# Fitting a nanobody to a nucleotidyltransferase domain

A tyrosine sits on a strand near the end of our target, a nucleotidyltransferase domain-containing protein. That strand and its neighbouring helices form the site for a designed nanobody, which we follow through a ranked series of variants.

The target sequence: MTLDEAKIKEISDIIVKKTRPKKIYLFGSHAKGTAKPESDLDLLIIADMPGPKNKRSLAVRRLFPNRDFSLDVFVYHEDEYNEEVGIANTLATTVAREGKLIYAG

The starting nanobody: QVQLVESGGGLVQAGGSLRLSCAASGFTVSFYVMGWYRQAPGKQRELVAAILMLGFTQYADFVKGRFTISRGNAKNTVYLQMNSLSVEDTAVYYCATLPANADSLKEGAYWGQGTQVTVSS

Every structure and binding effect here is computed, and would take experiments to confirm. Each variant adds one mutation to the template, meaning the best design so far, and is compared with it. Numbering runs sequentially along each chain, without an antibody scheme.

## The three binding loops

The binder's Ala102, in the CDR3 loop, hydrogen-bonds through its backbone to the target's Tyr25. Suppose we introduce A102V: what happens to binding? It probably weakens. The variant has no reliably predicted position on the target, so contacts cannot explain the loss, though branched valine may be an awkward fit for the loop.

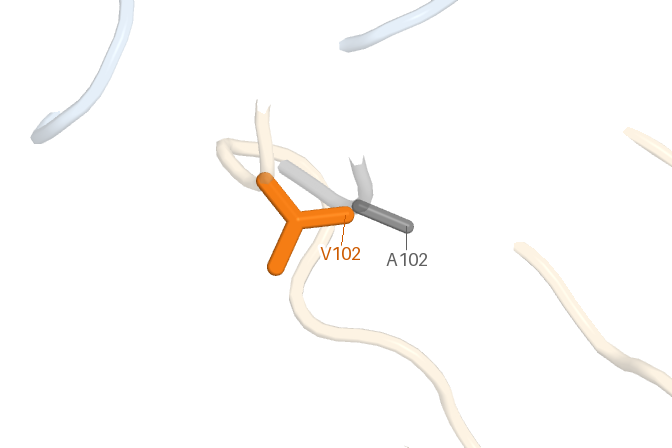
A102V, with the old side chain in gray and the new in orange; target residues, blue in other close-ups, are too distant to appear. The close-ups each come from a single predicted structure, whose polar contacts are dashed; a bond that most other predictions lack is treated as absent in the text.

In CDR2, the binder's Phe56 lies against Lys9, Ser12, Asp13 and Val16 of a target helix, and against that strand tyrosine, Tyr103. Would I regret ordering F56Y? Probably, since predicted binding gets worse. No dependable complex emerges, and perhaps the added hydroxyl is hard to accommodate between helix and strand.

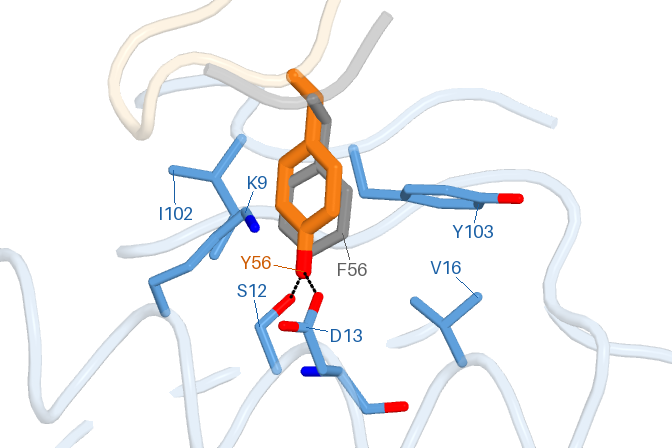
F56Y beside the target's Lys9, Ser12, Asp13, Val16 and Tyr103.

Val33, in the binder's CDR1, only grazes the target's Leu101. Could V33I cost some grip? No, the modelled grip tightens, and V33I joins the template. Ile33 rests against Leu101, suggesting that its extra carbon closes a hydrophobic gap. CDR2 also gains contacts along the target strand and loses some on the helix.

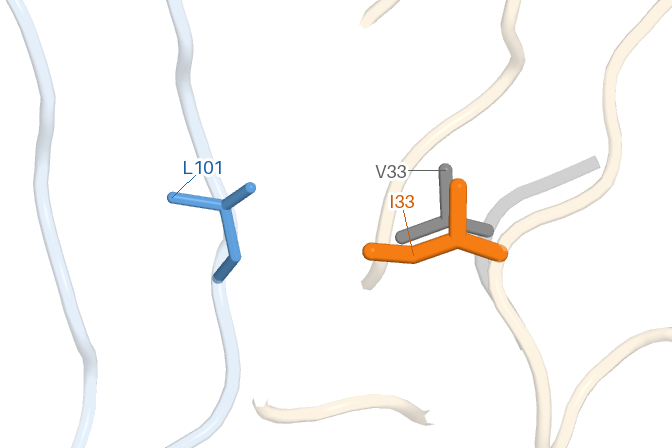
V33I next to the target's Leu101.

In this template, the binder's Phe56 touches the target's Lys9, Ser12, Asp13, Ile102 and Tyr103. Can I order F56T without worrying? No, binding likely drops sharply. The binder's placement becomes uncertain, plausibly because threonine is too small to span the surface the ring covers.

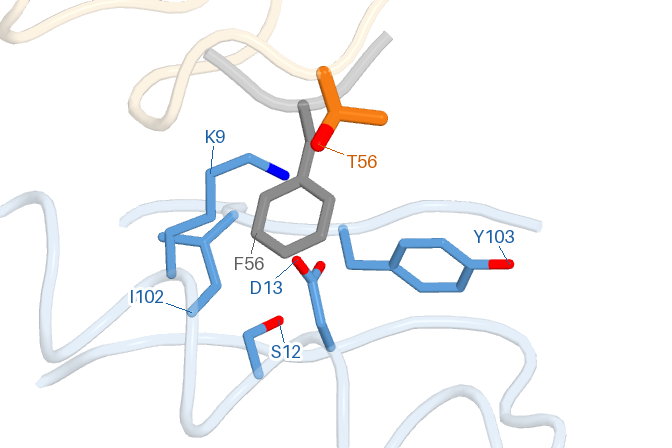
F56T among the target's Lys9, Ser12, Asp13, Ile102 and Tyr103.

## The backbone at either end of the strand

The binder's Asn101, in CDR3, hydrogen-bonds to the backbone of the target's Ala96 and Arg97, where a helix ends. Would N101D hurt how the binder sticks? Yes, it is predicted to hurt badly, leaving no convincing bound arrangement. A likely reason is that helix ends like this expose carbonyl oxygens. Asparagine can donate hydrogen bonds to them, while negatively charged aspartate cannot.

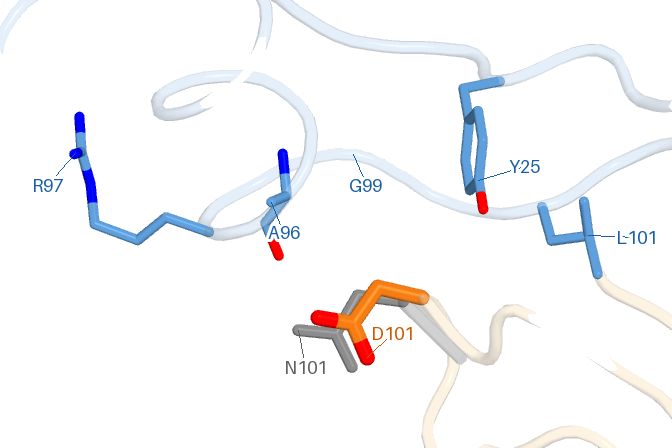
N101D near the target's Ala96, Arg97 and Gly99.

Gln58, in the binder's CDR2, leans on the target's Ala104. Suppose we shorten it with Q58N: what happens to binding? It likely improves, and Q58N is carried forward. Asn58 hydrogen-bonds to the backbone of the target's Ala104 and Gly105, so the shorter side chain seems to position its amide better. Elsewhere, CDR2 regains the target's Lys9 and Val16 while giving up some strand contacts.

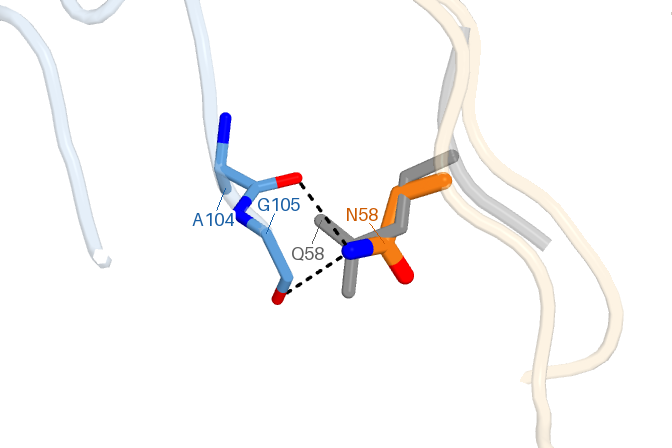
Q58N with the target's Ala104 and Gly105.

## CDR2 along the helix

The binder's Phe56 again meets the target's Lys9, Ser12, Asp13, Val16 and Tyr103. Is F56R an order I'd regret? Probably, as computed binding gets worse.

Arg56 forms a salt bridge with the target's Asp13, hydrogen-bonds to Ser12 and the Ile102 backbone, and still touches Tyr103. But it also brings positive charge close to Lys9, and the binder's Leu52 and Leu54 lose packing, even as Met53 gains contact with the target's Leu101. Repulsion and lost packing may outweigh the new polar bonds.

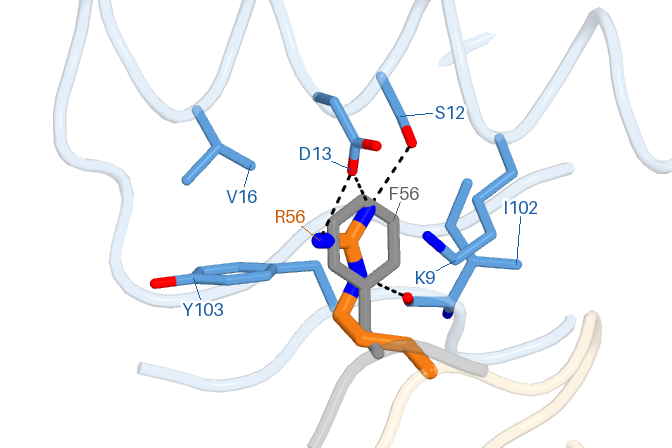
F56R among the target's Lys9, Ser12, Asp13, Ile102 and Tyr103.

Nearby, the binder's Leu54 nestles against the target's Glu5, Ile8, Lys9 and Ile102. Could L54M loosen the grip? Yes, that is the prediction. Met54 keeps only Glu5 and Ile102, and the binder's Asn58 loses its bond to the target's Gly105, although other strand contacts appear. Branched leucine probably fills this spot better than slender, flexible methionine.

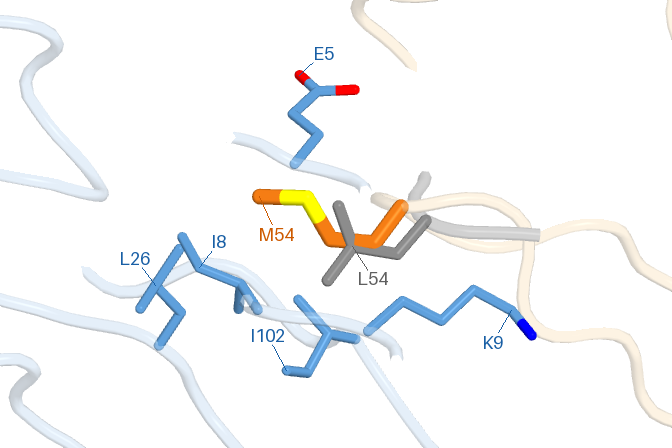
L54M beside the target's Glu5, Ile8, Lys9 and Ile102.

## Across the strands with CDR3 and CDR2

The binder's Asp103, in CDR3, uses its backbone to hydrogen-bond with the target's Lys23. Can I order D103T without fear of losing binding? Yes, predicted binding holds about steady, and the template stays as it is. Thr103 makes the same bond, which suggests that the aspartate's charge adds little.

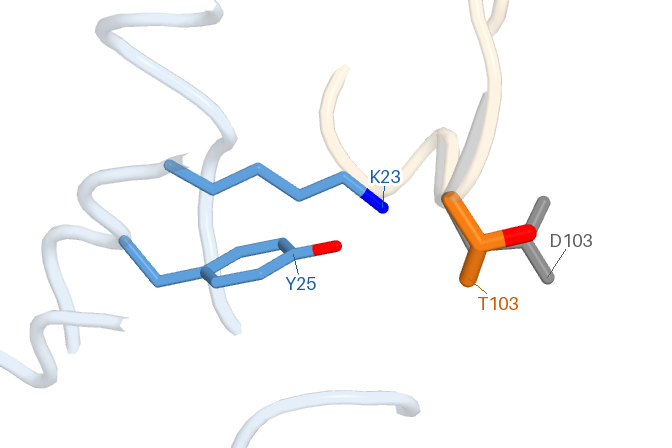
D103T near the target's Lys23 and Tyr25.

Back in CDR2, Phe56 bridges the target's helix and Tyr103. Would F56H hurt binding? Yes, it is expected to. His56 keeps Tyr103 but loses the helix, and the binder's Asn58 lets go of the target's Gly105. A smaller, more polar ring seems unable to cover both surfaces.

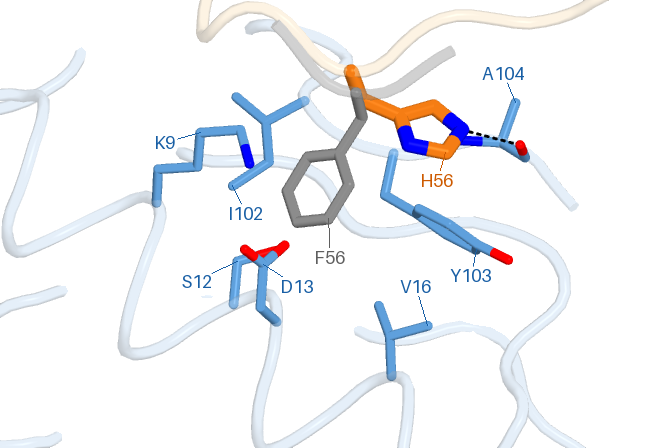
F56H with the target's Lys9, Ser12, Asp13, Val16 and Tyr103.

The binder's Asn101 still bonds to the target backbone at Ala96 and Arg97. What would happen with N101L? Predicted binding falls steeply, and no trustworthy docking arrangement remains. Leucine is roughly asparagine's size, but its side chain cannot hydrogen-bond, which points to the amide as the feature that matters.

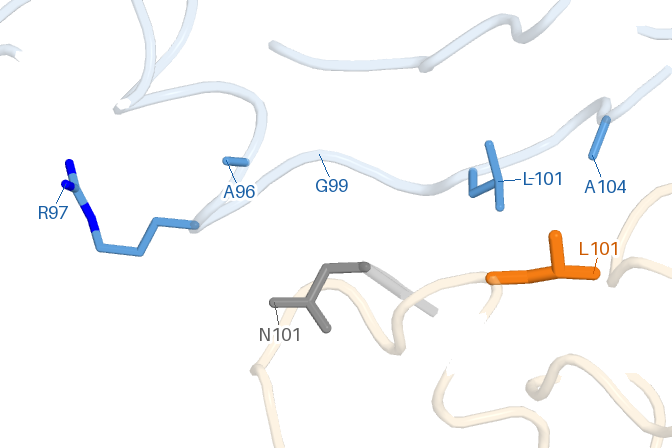
N101L laid onto the template's pose, near the target's Ala96, Arg97 and Gly99.

Next door, the binder's Ala100 touches the target's Lys100 and pairs backbone to backbone with Leu101. Would I regret ordering A100Q? Not really: computed binding is about the same, so the template keeps alanine. Gln100 preserves both interactions, presumably because neither depends much on side-chain length.

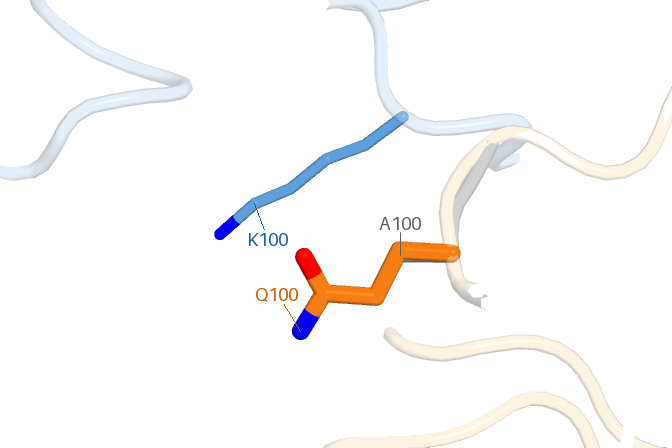
A100Q beside the target's Lys100.

## Around the start of the strand, and farther out

Met53, in the binder's CDR2, also rests on the target's Lys100. Could M53I cost some grip? No, the grip is predicted to tighten, and M53I enters the template. Ile53 keeps Lys100 and adds the target's Ile102. Its compact, branched shape may offer the strand a firmer hydrophobic surface.

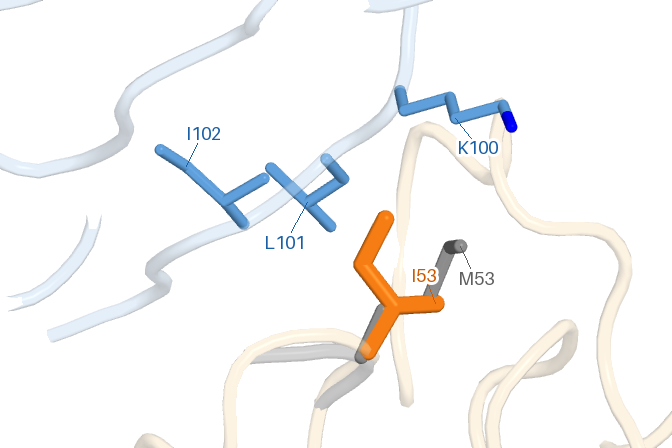
M53I with the target's Lys100, Leu101 and Ile102.

The binder's Lys106, in CDR3, makes no lasting contact with the target. Is K106A safe to order? Yes, binding is expected to stay about level, and the template is unchanged. Ala106 has no consistent partner either, which probably explains the indifference.

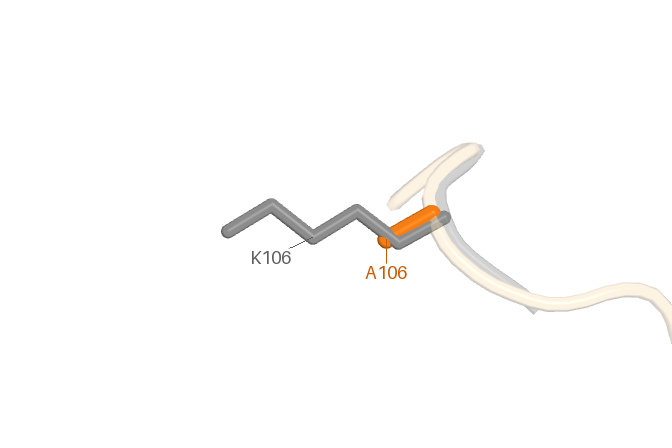
K106A, with no target residue near enough to draw.

Would N101G, which removes the binder side chain bonded to the target's Ala96 and Arg97, hurt binding? Yes, it is predicted to. Gly101 merely brushes the target's Gly99, Lys100 and Leu101. As with aspartate and leucine, the missing amide is the likely cause.

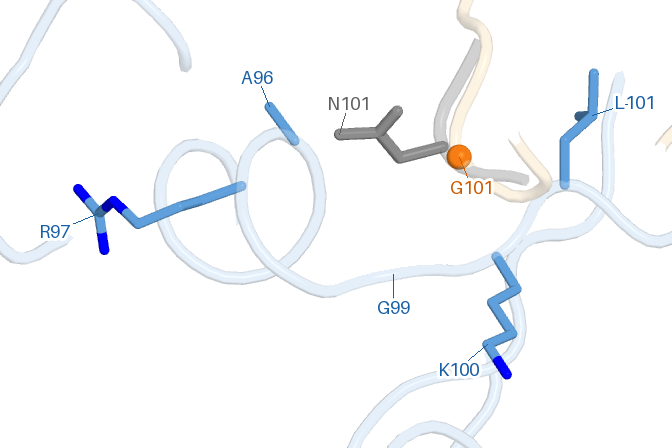
N101G near the target's Ala96, Arg97, Gly99, Lys100 and Leu101.

The binder's Ile53 now sits against the target's Lys100 and Ile102. Suppose we introduce I53Q: how does binding respond? It probably weakens, so isoleucine stays. Gln53 loses Ile102 and only skims Lys100, consistent with a polar side chain being poorly suited to this patch.

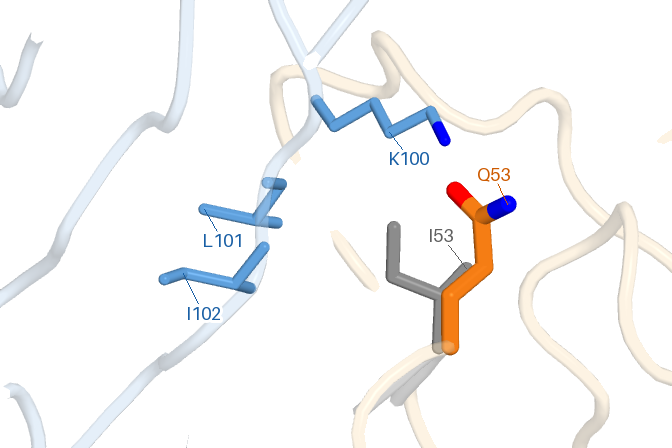
I53Q beside the target's Lys100, Leu101 and Ile102.

## What this target wants

The best design of the series carries V33I, Q58N and M53I. It ranks far above the start in predicted binding, and its interface is modelled with confidence.

Its sequence: QVQLVESGGGLVQAGGSLRLSCAASGFTVSFYIMGWYRQAPGKQRELVAAILILGFTNYADFVKGRFTISRGNAKNTVYLQMNSLSVEDTAVYYCATLPANADSLKEGAYWGQGTQVTVSS

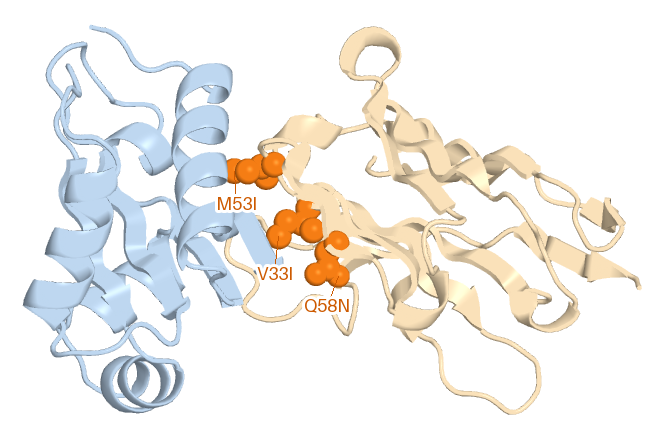
The final complex, with the target in pale blue, the binder in pale orange and the side chains that differ from the start as orange spheres.

The predictions favor branched hydrophobic side chains along the target strand from Lys100 to Tyr103, supplied by the binder's Ile33, Leu52 and Ile53. They also favor Leu54 and Phe56 on the binder to bridge that strand and the neighbouring helix. Around this core, they prefer short amides that reach the target's backbone: Asn58 for Ala104 and Gly105, and Asn101 for Ala96 and Arg97.

Binder positions 100 and 103 hydrogen-bond through their own backbones and tolerate the substitutions tried, as does position 106, which has no steady contact. On the computed evidence, avoid replacing the binder's Phe56 or Asn101, even with close look-alikes, and avoid glutamine at 53, methionine at 54 and valine at 102.